Antibody variants against a clostridial phosphoglycerate mutase

The target was phosphoglycerate mutase from Clostridia: MELVTVRDGSRTVYVEKNLIKQVVIHPQIQQVPGAPAHICGIMLYERIPVVFFRLGDSGSCACGFILGLRDGTMMGVTGEPGTEESGEPGEMAEAMPGIWEKKCDTIE

The starting antibody Fv, with heavy (HC) and light (LC) chains each numbered sequentially, was: VH: QVQLVQSGAEVKKPGASVKVSCKAFGYTFIEYLIHWVRQAPGQGLEWVGWIFPGFGNANYAQKFQGRVTMTRDTSISTAYMELSRLRSDDTAVYYCARSKVNFRALKIWGQGTMVTVSS VL: DIQMTQSPSSVSASVGDRVTIACRASESVKKDLNWYQQRPGKAPQLLIYAASNLVSGVPSRFSGSGSGTDFTLTINSLQPEDFATYYCQQDLRTPLTFGGGTKLEIK

Folding the sequences together gives this model.
């Protein structure tokens, strides 16, 4: 499968390339009072509100990645863009629909 | 100290639902998976599913699909498992357990919650 | 789904013995195999992860080996506190699956 890397601090996730609808440089994300810490906020995309999720704890908003999920919903993630890579499902762990991490063999 | 603390024992009748809670302490709740594993009396371990509190998505074993719902409340670092249309063979101890997203060995376990389903 | 088969289902042994427990997967799980100890009335505890890595604090008399489909847990110099049931579990992919367990009884 074809993947795009997204970094936020020490965390790197791999997003399935075919789910990316748009990459927005310096996205104008509006904070939602009382939202959980892992929610960056909301931004409109083609008049649809898109919830943006924080991948890590650095809070980088260099880019926003707008994803169209397989069930037809949309979500956003923020971070620094990386490289395009090929990934094997057996070497990857899917944390969110279409968003993967590399497997490791450490429990800490 | 990293730990998982579960709600108390439940006694239910066939056809009812049960909701077990699992409160997390000592770590960043949204960064790890919470799994649910059950064990019928005198039997082995059976994986029910996991939830990722960071996104709220869940993955269920096919046997439980349609009867189980896993949720969480990130404001109180608590995961939930609800099992509906209970039958006598759902009688078991239900454990929550934590793993990393990218390494799914179950290092941290809750104490277990006995759910008894009887007429 | 990946089926995990343990053998034997129970074993009786004396303090000081070496005990070996086998776990077979229905297809290759590479090294994605974990071992758990469960004492009566307690939650399982992770002993070994990734086939052969000992969890910190677990006594060195425990060891794991294998890859692919065939895995082994070995307990050298069996101690009274090792009375428990042992489970293997694959974490290559969902659903995560456990072996049926091996009950170890100390004579």
């Amino acid at each position: 499968m074809e993947l795009v890397t997204v970094r936020d601090g020490s965390r790197t996730v791999y997003v399935e390339k075919n789910l990316i609808k748009q990459v927005v440089i310096h996205p104008q994300i509006q904070q939602v009072p009382g939202a959980p810490a892992h929610i960056c906020g909301i931004m409109l995309y083609e008049r649809i509100p898109v919830v943006f999720f924080r991948l890590g704890d650095s809070g980088s908003c260099a880019c926003g990645f707008i994803l169209g999920l397989r069930d037809g919903t949309m979500m956003g993630v923020t971070g620094e863009p990386g490289t395009e890579e090929s990934g094997e499902p057996g070497e990857m762990a899917e944390a969110m629909p279409g968003i993967w991490e590399k497997k490791c063999d450490t429990i800490e | 100290q990293v730990q998982l603390v579960q709600s108390g024992a439940e006694v239910k009748k066939p056809g009812a639902s049960v909701k077990v809670s699992c409160k997390a302490f000592g770590y960043t709740f949204i960064e790890y998976l919470i799994h649910w594993v059950r064990q019928a009396p005198g039997q082995g371990l059976e994986w029910v599913g996991w939830i990722f509190p960071g996104f709220g998505n869940a993955n269920y074993a096919q046997k439980f699909q349609g009867r189980v719902t896993m949720t969480r409340d990130t404001s109180i670092s608590t995961a939930y498992m609800e099992l509906s249309r209970l039958r006598s063979d759902d009688t078991a101890v239900y454990y929550c357990a934590r793993s990393k997203v990218n390494f799914r060995a179950l290092k941290i376990w809750g104490q277990g919650t006995m759910v008894t389903v009887s007429s | 789904d990946i089926q995990m088969t343990q053998s034997p289902s129970s074993v009786s042994a004396s303090v000081g013995d070496r005990v070996t427990i086998a776990c077979r997967a229905s297809e290759s799980v590479k090294k994605d195999l974990n071992w758990y100890q469960q004492r009566p009335g307690k939650a399982p505890q992770l002993l070994i992860y990734a086939a052969s890595n000992l969890v910190s604090g677990v006594p060195s008399r425990f060891s794991g080996s294998g890859s692919g489909t065939d895995f082994t847990l070995t307990i050298n110099s069996l101690q009274p506190e090792d009375f428990a049931t042992y489970y293997c579990q694959q974490d290559l992919r969902t659903p995560l699956t456990f072996g049926g367990g091996t009950k170890l009884e100390i004579k």

All structures and binding effects described here were predicted by computation, not measured.

The first design combined HC N102W and F103I in CDR-H3 with LC N53L in CDR-L2. HC N102 had hydrogen-bonded to the backbone of target K102 and C104, HC F103 had lain along target C104 through I107, and LC N53 had grazed target D105. The predicted verdict was greatly reduced binding. No reliable pose emerged, no single mutation could be blamed, and the starting antibody remained the current lead.

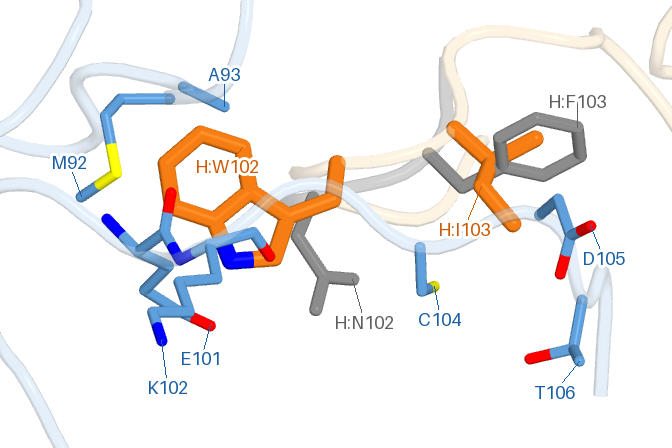
HC N102W and F103I are overlaid on the earlier pose near target K102, C104 and T106, with old side chains gray, new ones orange and target residues blue. These views use one predicted model apiece and draw its polar contacts as dashes; the discussion ignores those that don't recur across predictions.

HC F55I replaced a CDR-H2 ring that rested against target F53, M75, M96 and P97. This sharply lowered predicted affinity. The complex could not be modelled with confidence, suggesting that hydrophobicity alone did not satisfy this patch.

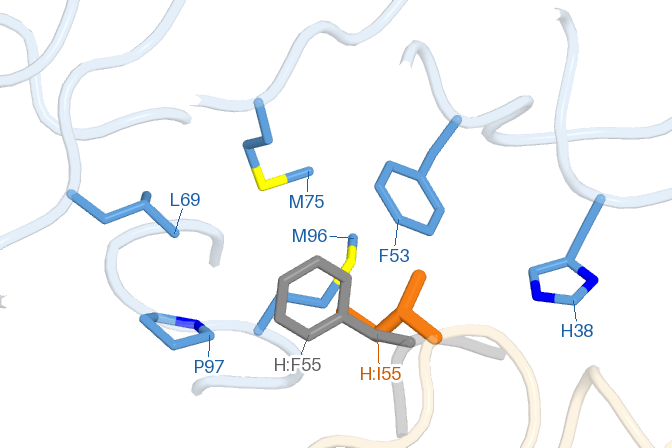
HC F55I is overlaid on the earlier pose beside target F53, M75 and M96.

HC E31N, F55P and R104K changed that ring again, along with a CDR-H1 residue that brushed target R11 and a CDR-H3 residue bonded to the target E94 backbone. The predicted outcome was a large loss of affinity. No dependable pose was found; losing the ring may have contributed, but its effect was not isolated.

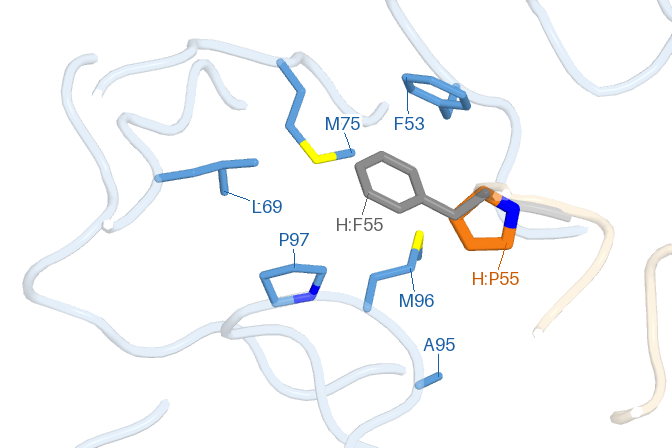
HC F55P is overlaid on the earlier pose near target F53, M96 and P97.

HC F103N exchanged the ring lying along target C104 through I107 for a small amide. The computed verdict was improved binding, and this design became the current lead. The asparagine hydrogen-bonded to the backbone of target C104 and T106, so this loop probably preferred a polar partner to a nonpolar cover.

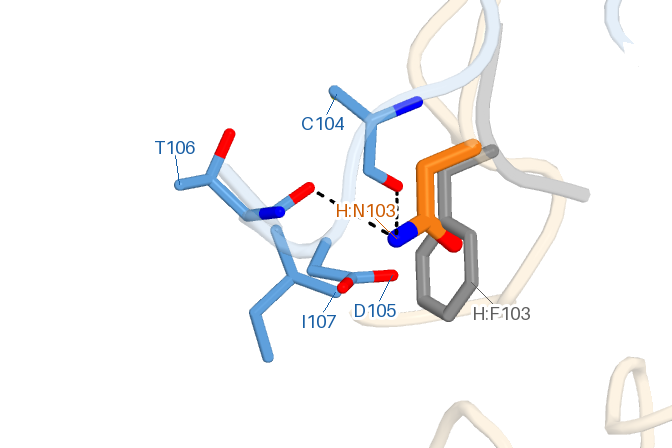
HC F103N is shown with target C104 through I107.

LC L92W enlarged a CDR-L3 residue that only skimmed target K103. It left modelled affinity about the same and was not kept. The tryptophan met target G90 and its backbone bonded to target K103, without evident benefit.

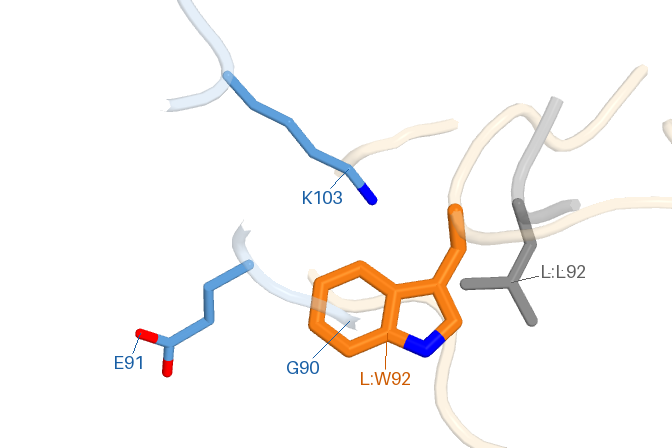
LC L92W appears beside target G90, E91 and K103.

HC N57L removed a CDR-H2 amide that hydrogen-bonded to the target A95 backbone. The prediction was a large loss of affinity. There was no reliable pose, but leucine's inability to make that side-chain bond offered a likely explanation.

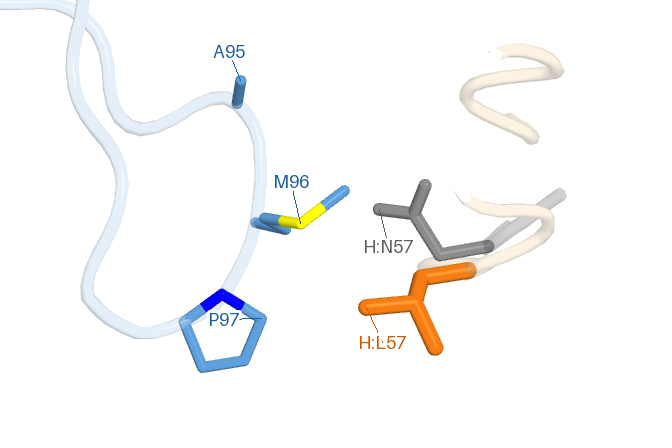
HC N57L is shown near target A95, M96 and P97.

The next design joined HC E31Y with LC Y49L and L92D. HC E31 had sat near the like-charged target D57, and LC L92 had grazed target K103. LC Y49, in the framework, had contacted target D105 and I107 and bonded to the D105 backbone. The predicted verdict was much weaker binding. Without a trustworthy pose, the cause remained unresolved.

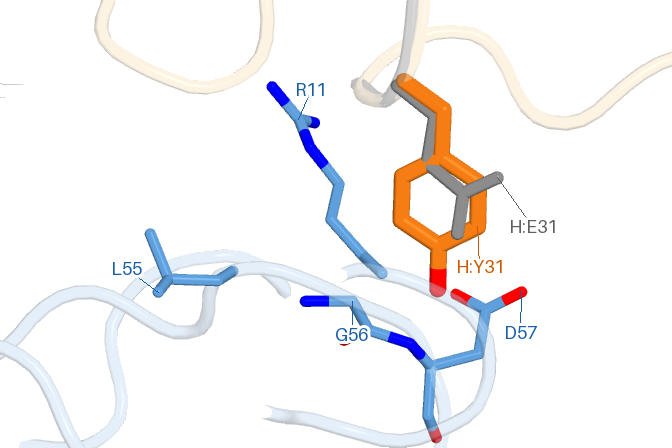
HC E31Y is overlaid on the earlier pose near target R11 and D57.

HC R98M replaced a CDR-H3 arginine bonded to the target E108 backbone. It kept expected affinity roughly unchanged and was set aside. Methionine made no lasting contact, but HC K100 gained bonds to the backbone of target T106 and E108, perhaps compensating.

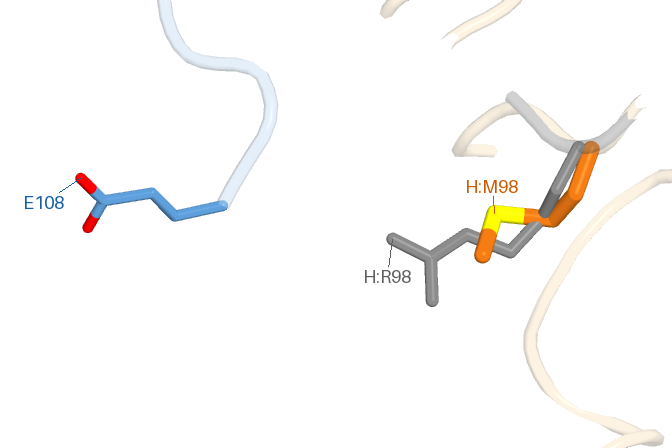
HC R98M is shown with target E108.

HC F55V shortened the side chain nestled against target F53, M75 and M96. The predicted outcome was a loss of affinity. Valine still reached target F53 and M96 but not M75. Like isoleucine, it probably fitted this patch less well than a broad, flat ring.

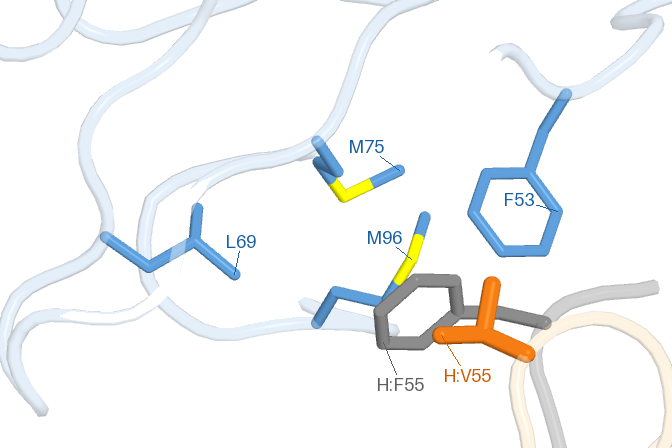
HC F55V appears among target F53, L69, M75 and M96.

HC K107V removed the charge from a CDR-H3 residue that leaned on target I107. The computed verdict was essentially unchanged binding, so the current lead stood. Valine preserved the contact, which apparently needed only a nonpolar surface.

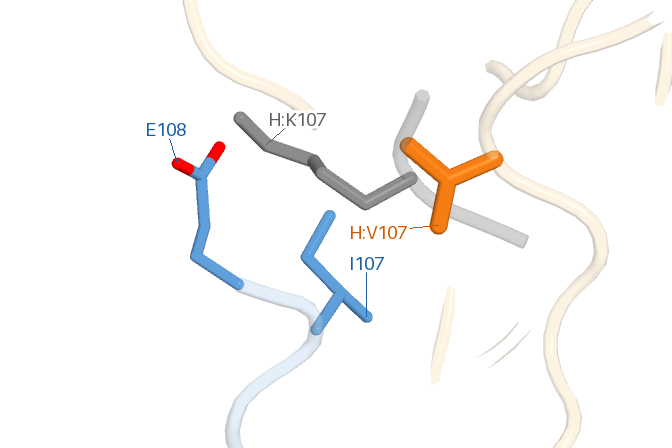
HC K107V is shown beside target I107 and E108.

HC G54R added a long side chain where a CDR-H2 glycine had lightly touched target H38 and F53. It greatly raised predicted affinity and joined HC F103N in the current lead. The arginine bonded through its backbone to target H38, hydrogen-bonded to the backbone of target R54 and lay against target L55. HC E31 also gained a salt bridge to target R11. Together these contacts presumably outweighed repulsion between that R11 and the new arginine.

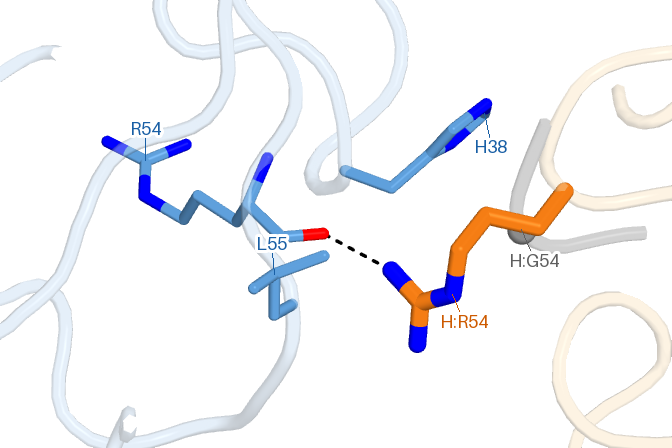
HC G54R is shown with target H38, R54 and L55.

HC W50L and F52Y in CDR-H2 came with LC D32T in CDR-L1. HC W50 had brushed target E94 and A95, HC F52 had rested on A95, and LC D32 had formed a salt bridge with target K103. The prediction was a large loss of affinity. The tyrosine bonded to the target E94 backbone, but the leucine made no stable contact and the threonine scarcely reached target K103. The missing salt bridge was one plausible cause, though it was not tested alone.

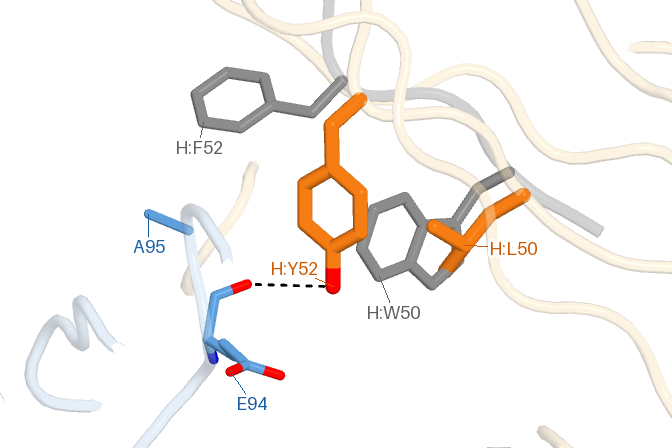
HC F52Y and W50L appear beside target E94 and A95.

Another design combined HC E31D and F52N with LC L92A. HC E31 had paired with target R11 while close to target D57, HC F52 had contacted target A95, and LC L92 had skimmed target K103. The predicted verdict was improved binding, and all three entered the current lead. The aspartate kept the salt bridge without crowding target D57, the asparagine bonded to the target A95 backbone, and the alanine's backbone bonded to target K103. These changes seemed jointly to outweigh the loss of polar contacts with target E108.

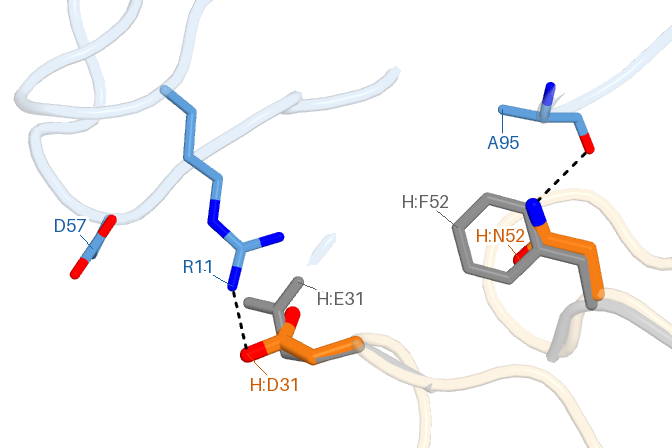
HC E31D and F52N are shown with target R11, D57 and A95.

LC A92G trimmed the residue whose backbone bonded to target K103. It left computed affinity much the same, and alanine was retained. The bond persisted, suggesting, as tryptophan had, that side-chain size mattered little here.

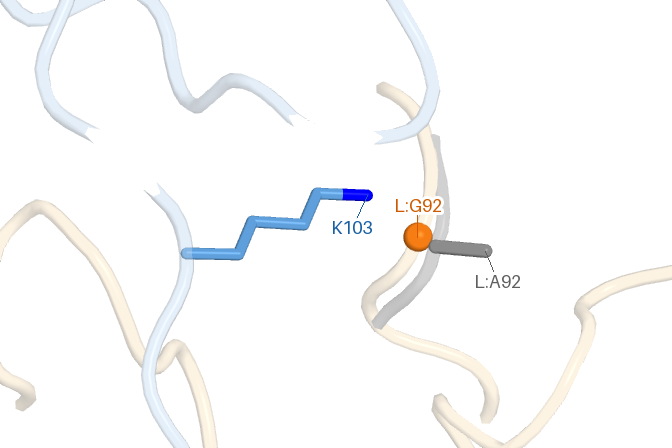
LC A92G appears beside target K103.

HC N103S shortened the residue bonded to the backbone of target C104 and T106. The predicted outcome was no appreciable change in affinity, and asparagine stayed. Serine kept the bond to target T106 and nestled against C104, so a small hydroxyl apparently served about as well.

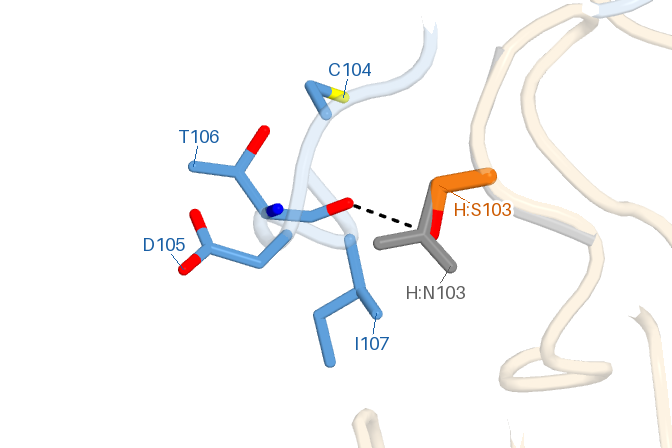
HC N103S is shown with target C104 through I107.

HC N103Y put a ring in place of the same backbone-binding amide. The computed verdict was reduced binding. Tyrosine lay against target C104, D105 and I107 without the hydrogen bonds, much as phenylalanine had, supporting a preference for small polar residues.

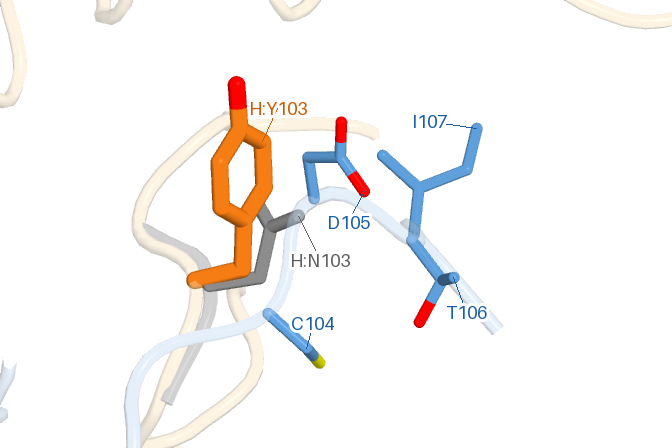
HC N103Y appears alongside target C104 through I107.

The best design, predicted to bind far better than the start, carried HC E31D, F52N, G54R and F103N with LC L92A: VH: QVQLVQSGAEVKKPGASVKVSCKAFGYTFIDYLIHWVRQAPGQGLEWVGWINPRFGNANYAQKFQGRVTMTRDTSISTAYMELSRLRSDDTAVYYCARSKVNNRALKIWGQGTMVTVSS VL: DIQMTQSPSSVSASVGDRVTIACRASESVKKDLNWYQQRPGKAPQLLIYAASNLVSGVPSRFSGSGSGTDFTLTINSLQPEDFATYYCQQDARTPLTFGGGTKLEIK

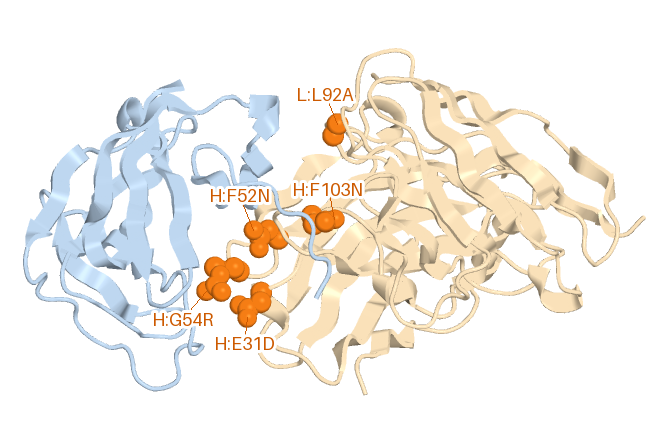
The whole final complex is shown with the target pale blue, the binder pale orange and side chains that differ from the start as orange spheres.

Overall, the predictions favored a binder that covered the target's hydrophobic patch and hydrogen-bonded to its exposed backbone. That meant phenylalanine at HC 55 against target F53, M75 and M96, arginine at HC 54 reaching target R54 and L55, asparagine at HC 57 for target A95, and asparagine or serine at HC 103 for target T106. Combined mutations gave less direct support for asparagine at HC 52 and 102, and for aspartate at HC 31 and LC 32, facing target R11 and K103 respectively. HC 98, HC 107 and LC 92 tolerated the single mutations tried. The clearest choices to avoid were branched aliphatic residues at HC 55 or 57 and aromatic rings at HC 103.